The target is a bacterial DUF4411 family protein.

Target sequence: MNTINTYLLDASVFIEAKRRYYAFDLCPGFWESLIWNYRQNRILSINQVKKELEDGKDELSKWITSKMPSDCFVSTNTVSVSNWFGEMQAWVQGQSQFLDEAKAEFAAKPDCWLVAYAKANDFTLVTQEVFSQFVRKRIPIPNACKAFNVDYINTFDMLKALGVKFVLE

Starting antibody Fv, with VH and VL each numbered sequentially: VH: QVQLVQSGAEVKKPGSSVKVSCKASGYTFTSYVIHWVRQAPGQGLEWMGEIDPENGYTDYNQRFKGRVTITADESTSTAYMELSSLRSEDTAVYYCARGPKRAPNAFGIWGQGTLVTVSS VL: DIVMTQTPLSLSVTPGQPASISCRSSQSVRSFFGFTYRHWYLQKPGQSPQLLIYEVSNRASGVPDRFSGSGSGTDFTLKISRVEAEDVGVYYCMQHRGFLWTFGQGTKLEIK

The structures and binding effects described here are computed predictions, and none has been measured.

What happens when VH N55D puts a negative charge into CDR-H2?

Prediction: The change is expected to enhance affinity greatly. VH Asn55 hydrogen-bonds to target Glu16, whereas Asp55 forms a salt bridge with target Arg20, as its neighbour VH Asp52 now does too. This pairing appears to outweigh both the like charge of Glu16 nearby and some lost packing against target Arg19, Arg20 and Arg138. The variant becomes the running best.

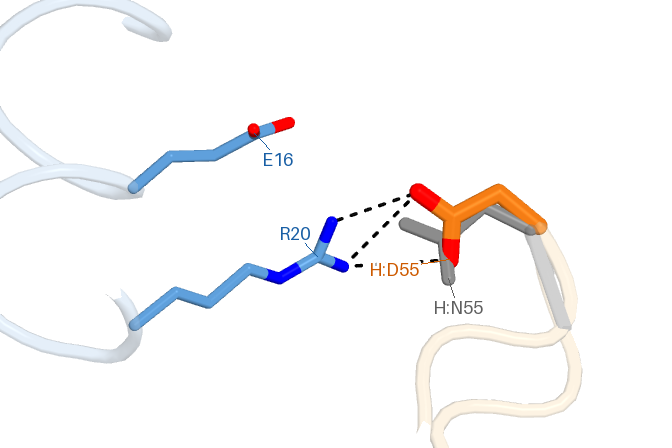
VH N55D beside target Glu16 and Arg20 (blue), with the old side chain gray, the new one orange and the old binder laid onto the new pose. Each close-up shows one of several predicted models, with close polar atoms joined by dashes; the text follows the consensus of the predictions, so the two can differ.

Does another acid suit the same loop, as in VH Y57D?

Prediction: This is a far poorer predicted binder than the running best. VH Tyr57 lies against target Arg20 and hydrogen-bonds to its backbone. With Asp57, the complex cannot be modelled reliably. A short carboxylate probably cannot replace the ring's broad surface, even beside an arginine.

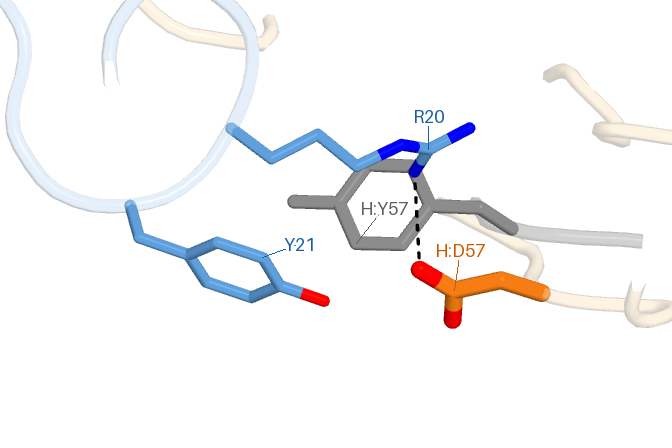
VH Y57D with target Arg20 and Tyr21.

How does an aspartate fare in CDR-L1, through VL F33D?

Prediction: It is predicted to be severely damaging. VL Phe33 nestles among target Phe24, Glu59, Lys62, Trp63 and Lys67, and the Asp33 variant has no dependable placement on the target. Those aromatic rings and the carbon stems of the charged residues likely make a nonpolar patch, where burying an acid is costly.

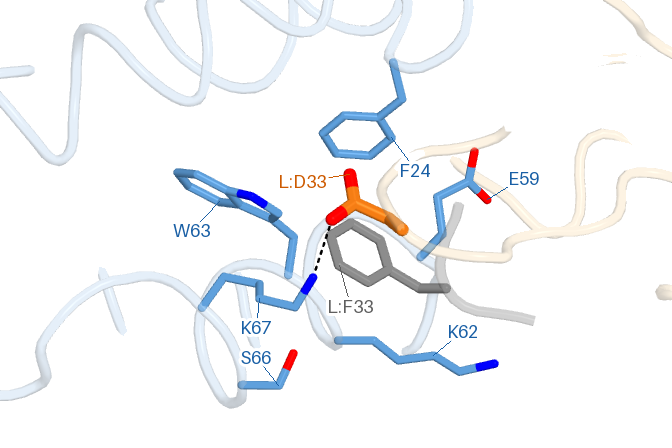
VL F33D among target Phe24, Glu59, Lys62, Trp63 and Lys67.

What if VL S31H swaps a small side chain for a ring?

Prediction: Affinity is expected to be sharply reduced. VL Ser31 only grazes target Glu59 in the running best, yet His31 leaves the binding arrangement uncertain. So slight a contact does not explain the result, though the loop may lack room for histidine.

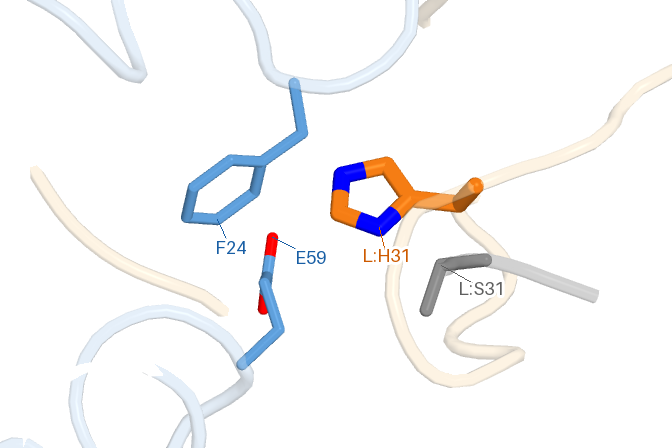
VL S31H near target Phe24 and Glu59.

What does VH D52N do, keeping the shape but removing the charge?

Prediction: The change is predicted to be very harmful. VH Asp52 forms a salt bridge with target Arg20, while Asn52 merely brushes Arg20 and Glu16. New packing elsewhere, on target Val135 and Arg138, evidently does not compensate. Because the amide and the acid are so alike in size, charge is the likely difference.

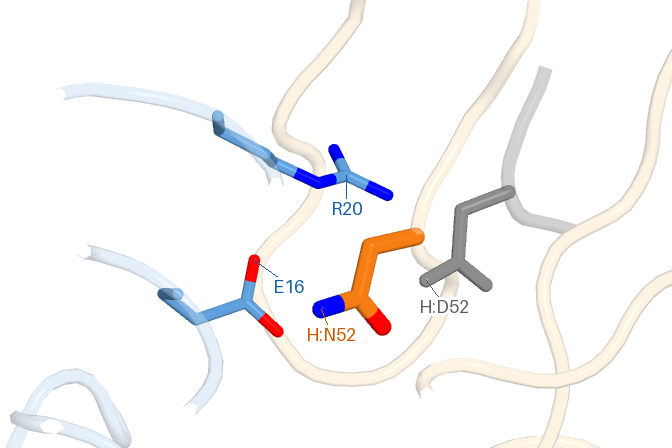
VH D52N with target Glu16 and Arg20.

Can a long, basic side chain stand in for tyrosine in VH Y57K?

Prediction: The variant is a much poorer predicted binder. VH Tyr57 rests on target Arg20, but no convincing complex emerges with Lys57. Repulsion from the arginine may contribute, but since aspartate also fares badly here, loss of the tyrosine itself is the simpler explanation.

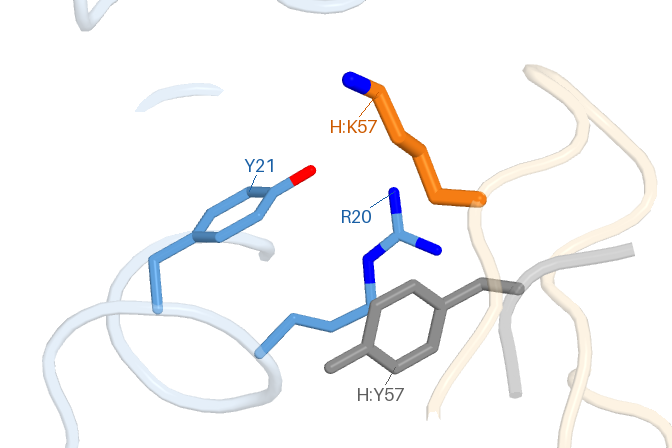
VH Y57K beside target Arg20 and Tyr21.

What follows when VL F33I trades an aromatic ring for a branched hydrocarbon?

Prediction: The change is predicted to be tolerated, with about the same standing as the running best. VL Ile33 keeps the phenylalanine's packing against target Phe24, Glu59, Lys62 and Trp63, and its backbone hydrogen bond to Lys62. Contact with target Lys67 goes, while VL Tyr37 comes to lie against Glu59. Nonpolar bulk seems to matter more here than aromaticity. The running best keeps Phe33.

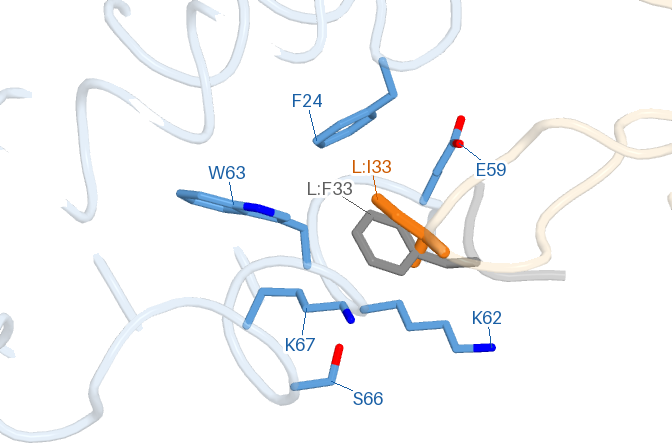
VL F33I among target Phe24, Glu59, Lys62, Trp63 and Lys67.

How does CDR-H1 respond to a larger residue, with VH V33Y?

Prediction: The change is predicted to be advantageous. VH Val33 scarcely reaches target Arg19, whereas Tyr33 packs against it and hydrogen-bonds to target Arg20. Farther off, VL Phe32 and Phe35 gain contact with target Trp63 and Lys62, respectively. Tyrosine plausibly spans a gap that valine leaves open. VH V33Y joins N55D in the running best.

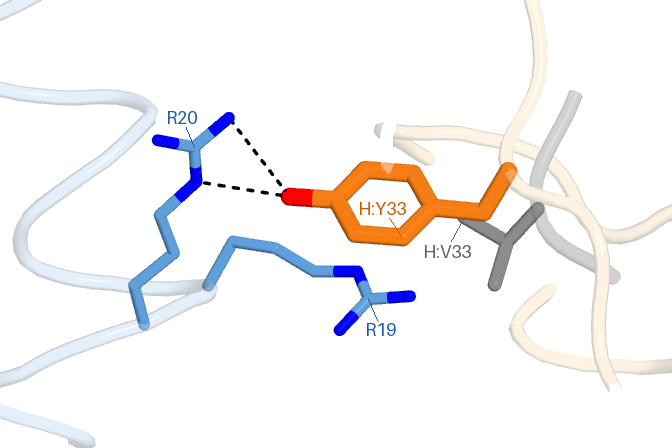
VH V33Y with target Arg19 and Arg20.

What about a flexible amide at that position, VH Y33Q?

Prediction: Glutamine is expected to reduce affinity. VH Gln33 hydrogen-bonds to target Arg19 but gives up the tyrosine's packing there and its bond to Arg20. Arg19 also switches its salt bridge from VH Glu50 to VH Asp52. Taken with valine, this suggests that the position favors a broad ring with a polar tip, and Tyr33 stays.

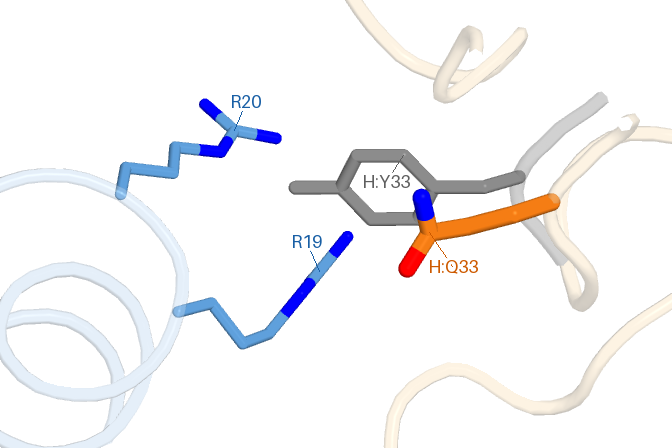
VH Y33Q beside target Arg19 and Arg20.

How does trading charge for surface area turn out in VH D55Y?

Prediction: It is predicted to be highly damaging. VH Tyr55 settles against target Glu16, Gln128 and Glu129, but the salt bridges from VH Asp55 and Asp52 to target Arg20 disappear. Although VH Asp59 takes up Arg20, VH Asp52 and Glu54 now sit near the like charges of Glu16 and Glu129. The pattern resembles that with Asn55, suggesting that an acid here helps align the loop with Arg20.

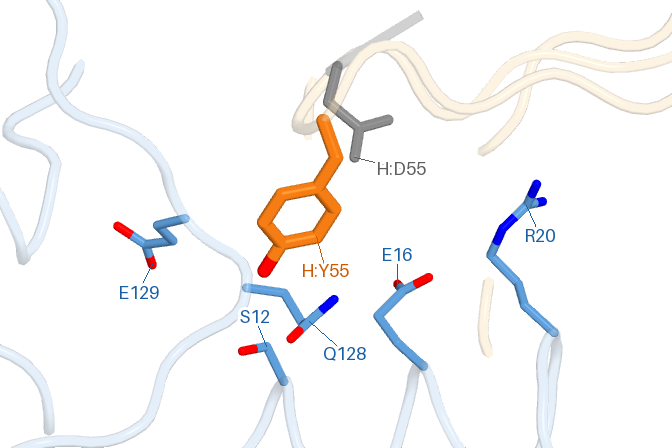
VH D55Y with target Ser12, Glu16, Arg20, Gln128 and Glu129.

What comes of constraining the CDR-H2 backbone with VH D52P?

Prediction: A large reduction in affinity is expected. VH Pro52 touches target Arg20 but cannot make the aspartate's salt bridge, and VH Tyr33 shifts its hydrogen bond from Arg20 to target Glu16. Proline may also strain the loop, but the missing charge is what it shares with asparagine.

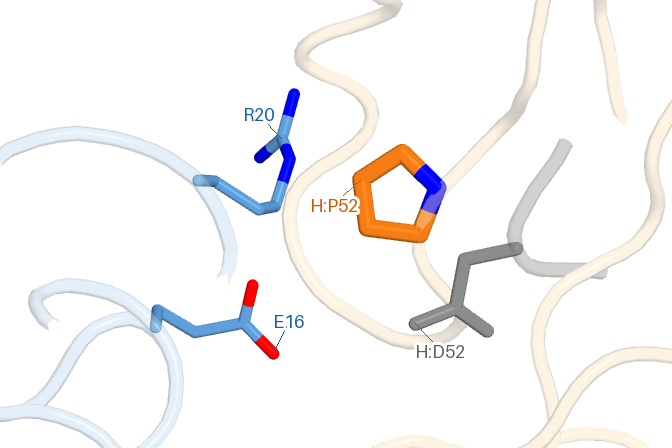
VH D52P near target Glu16 and Arg20.

Does a small polar residue suit the charged surroundings in VL F35N?

Prediction: The result is a far poorer predicted binder. VL Phe35 lies across target Asp58, Glu59 and Lys62, and with Asn35 the antibody cannot be placed with confidence. Charged residues also offer carbon surface, which a ring probably covers better than a short amide does.

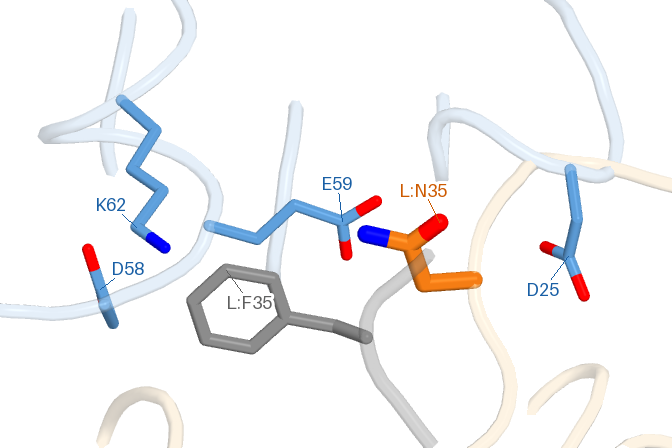
VL F35N laid onto the earlier design's pose, with target Asp25, Asp58, Glu59 and Lys62.

How much does a single added hydroxyl matter in VL F33Y?

Prediction: It is predicted to be very harmful. VL Phe33 contacts target Glu59, Lys62, Trp63 and Lys67 in the running best, while Tyr33 yields no trustworthy model of the complex. Alongside the isoleucine and aspartate trials, this points to a snug site that disfavors polar groups.

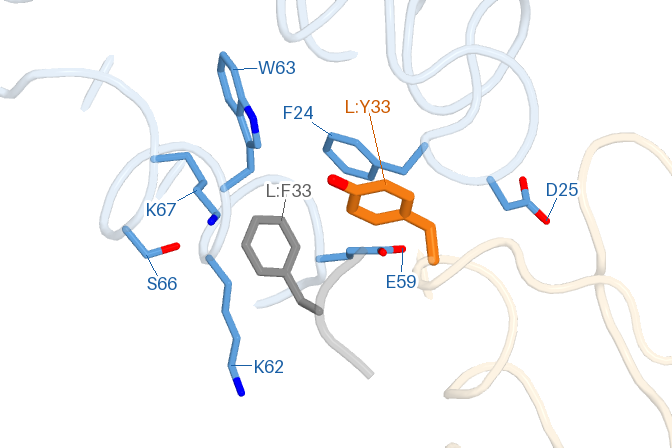
VL F33Y laid onto the earlier design's pose, with target Phe24, Glu59, Lys62, Trp63 and Lys67.

What happens in CDR-H3 with VH R102P?

Prediction: The change is expected to reduce affinity drastically. VH Arg102 packs against target Ile15, forms a salt bridge with Asp58, and hydrogen-bonds to Ser61 and the backbone of Leu53. No reliable binding mode appears with Pro102. Proline lacks the reach, charge and hydrogen-bond donors for that network and may also reshape the loop, effects this trial cannot separate.

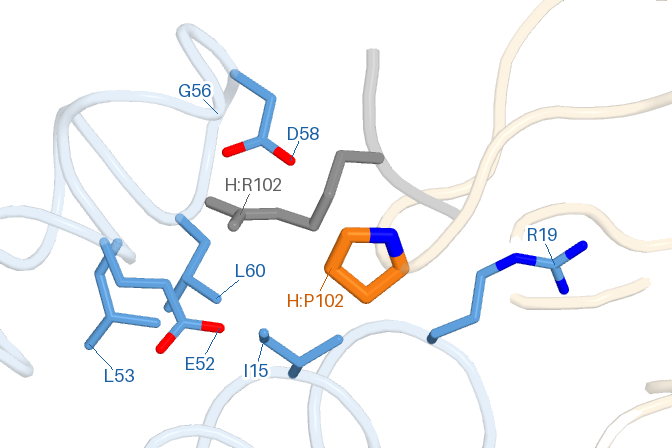
VH R102P laid onto the earlier design's pose, with target Ile15, Leu53, Gly56 and Asp58.

Can a flexible, nonpolar chain replace a CDR-L3 ring in VL F99M?

Prediction: The swap is predicted to be harmless, though it brings no clear gain. VL Phe99 contacts target Arg19, Arg20, Tyr21, Ala23 and Leu26, whereas Met99 retains only Arg20. The contacts do not explain why so much lost packing costs so little. Phe99 remains in the running best.

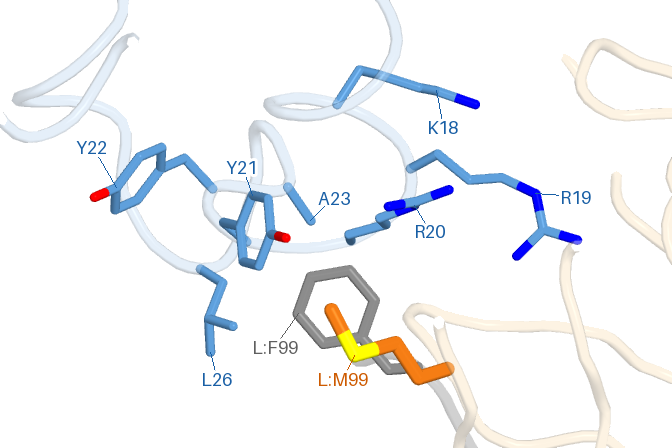
VL F99M with target Arg19, Arg20, Tyr21, Ala23 and Leu26.

How does a longer amide than asparagine perform in VL F35Q?

Prediction: Glutamine is predicted to be strongly damaging. VL Phe35 covers target Asp58, Glu59 and Lys62, but with Gln35 the docking is uncertain. Since amides of both lengths fare badly, the nonpolar face of the ring probably matters more than reach alone.

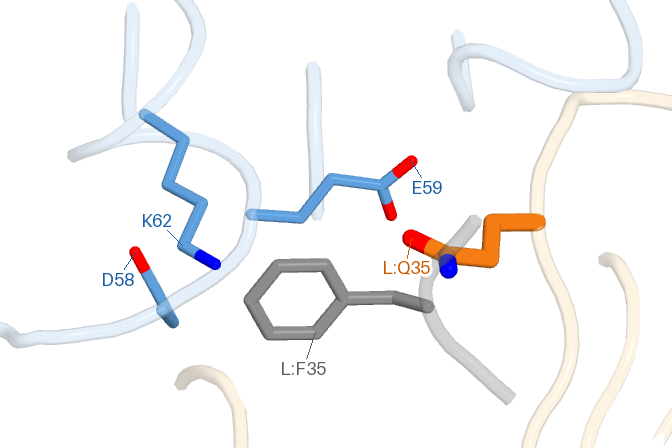
VL F35Q laid onto the earlier design's pose, with target Asp58, Glu59 and Lys62.

What does reversing a charge do in VH E54K?

Prediction: It makes a poorer predicted binder. VH Glu54 barely meets target Arg138. Lys54 gains a salt bridge with target Glu129, plus packing and a backbone hydrogen bond with Arg138, but it also approaches target Lys109, while VH Asp52 ends up near target Glu16. These like-charge encounters may outweigh the new bonds, and Glu54 stays.

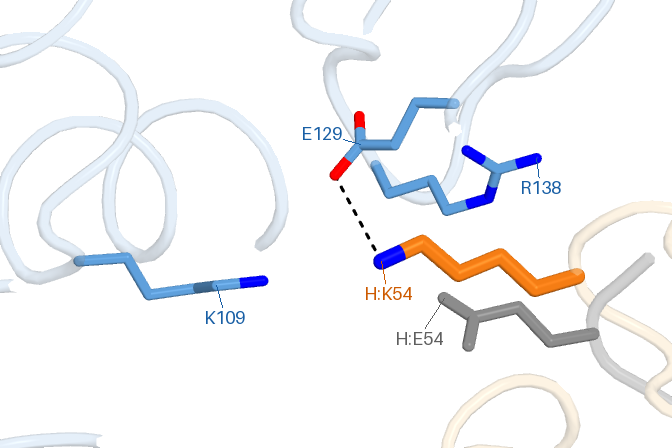
VH E54K with target Lys109, Glu129 and Arg138.

The best design of the series carries VH N55D+V33Y with VL unchanged. It is a far better predicted binder than the start, and its interface is modelled with moderate confidence.

Final sequence: VH: QVQLVQSGAEVKKPGSSVKVSCKASGYTFTSYYIHWVRQAPGQGLEWMGEIDPEDGYTDYNQRFKGRVTITADESTSTAYMELSSLRSEDTAVYYCARGPKRAPNAFGIWGQGTLVTVSS VL: DIVMTQTPLSLSVTPGQPASISCRSSQSVRSFFGFTYRHWYLQKPGQSPQLLIYEVSNRASGVPDRFSGSGSGTDFTLKISRVEAEDVGVYYCMQHRGFLWTFGQGTKLEIK

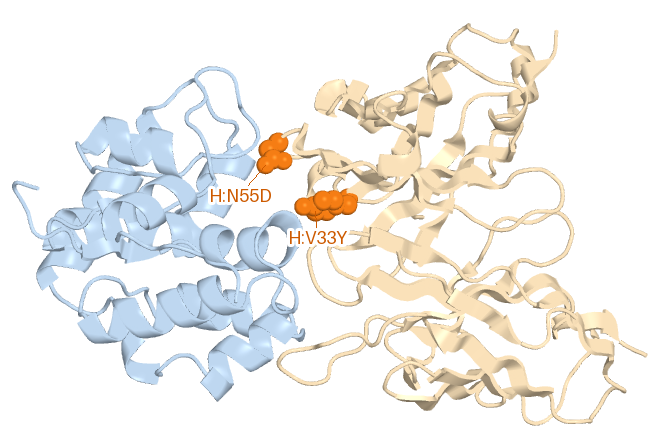
The final complex, with the target pale blue, the binder pale orange and the side chains from VH N55D+V33Y as orange spheres.

What, then, does this target want from a binder? Around target Arg19 and Arg20, the predictions favor acids combined with rings. VH Asp52 and Asp55 pair with Arg20, while VH Tyr33 and Tyr57 supply packing. VH Glu50 pairs with Arg19, though no trial varies it, and nearby VL position 99 accepts either phenylalanine or methionine.

Along target Asp58 to Lys67, the predictions favor nonpolar side chains despite the many charges: phenylalanine or isoleucine at VL position 33, and phenylalanine at VL position 35. They also favor keeping the small VL Ser31 beside target Glu59, and the long VH Arg102 that reaches target Asp58, Ser61 and Leu53.

The predictions argue against neutralizing VH Asp52 or Asp55, replacing VH Tyr57 with a charged residue, or putting polar groups at VL positions 33 and 35. They likewise disfavor histidine at VL position 31, proline at VH position 102, and lysine at VH position 54, where a new salt bridge comes with a like-charged neighbour.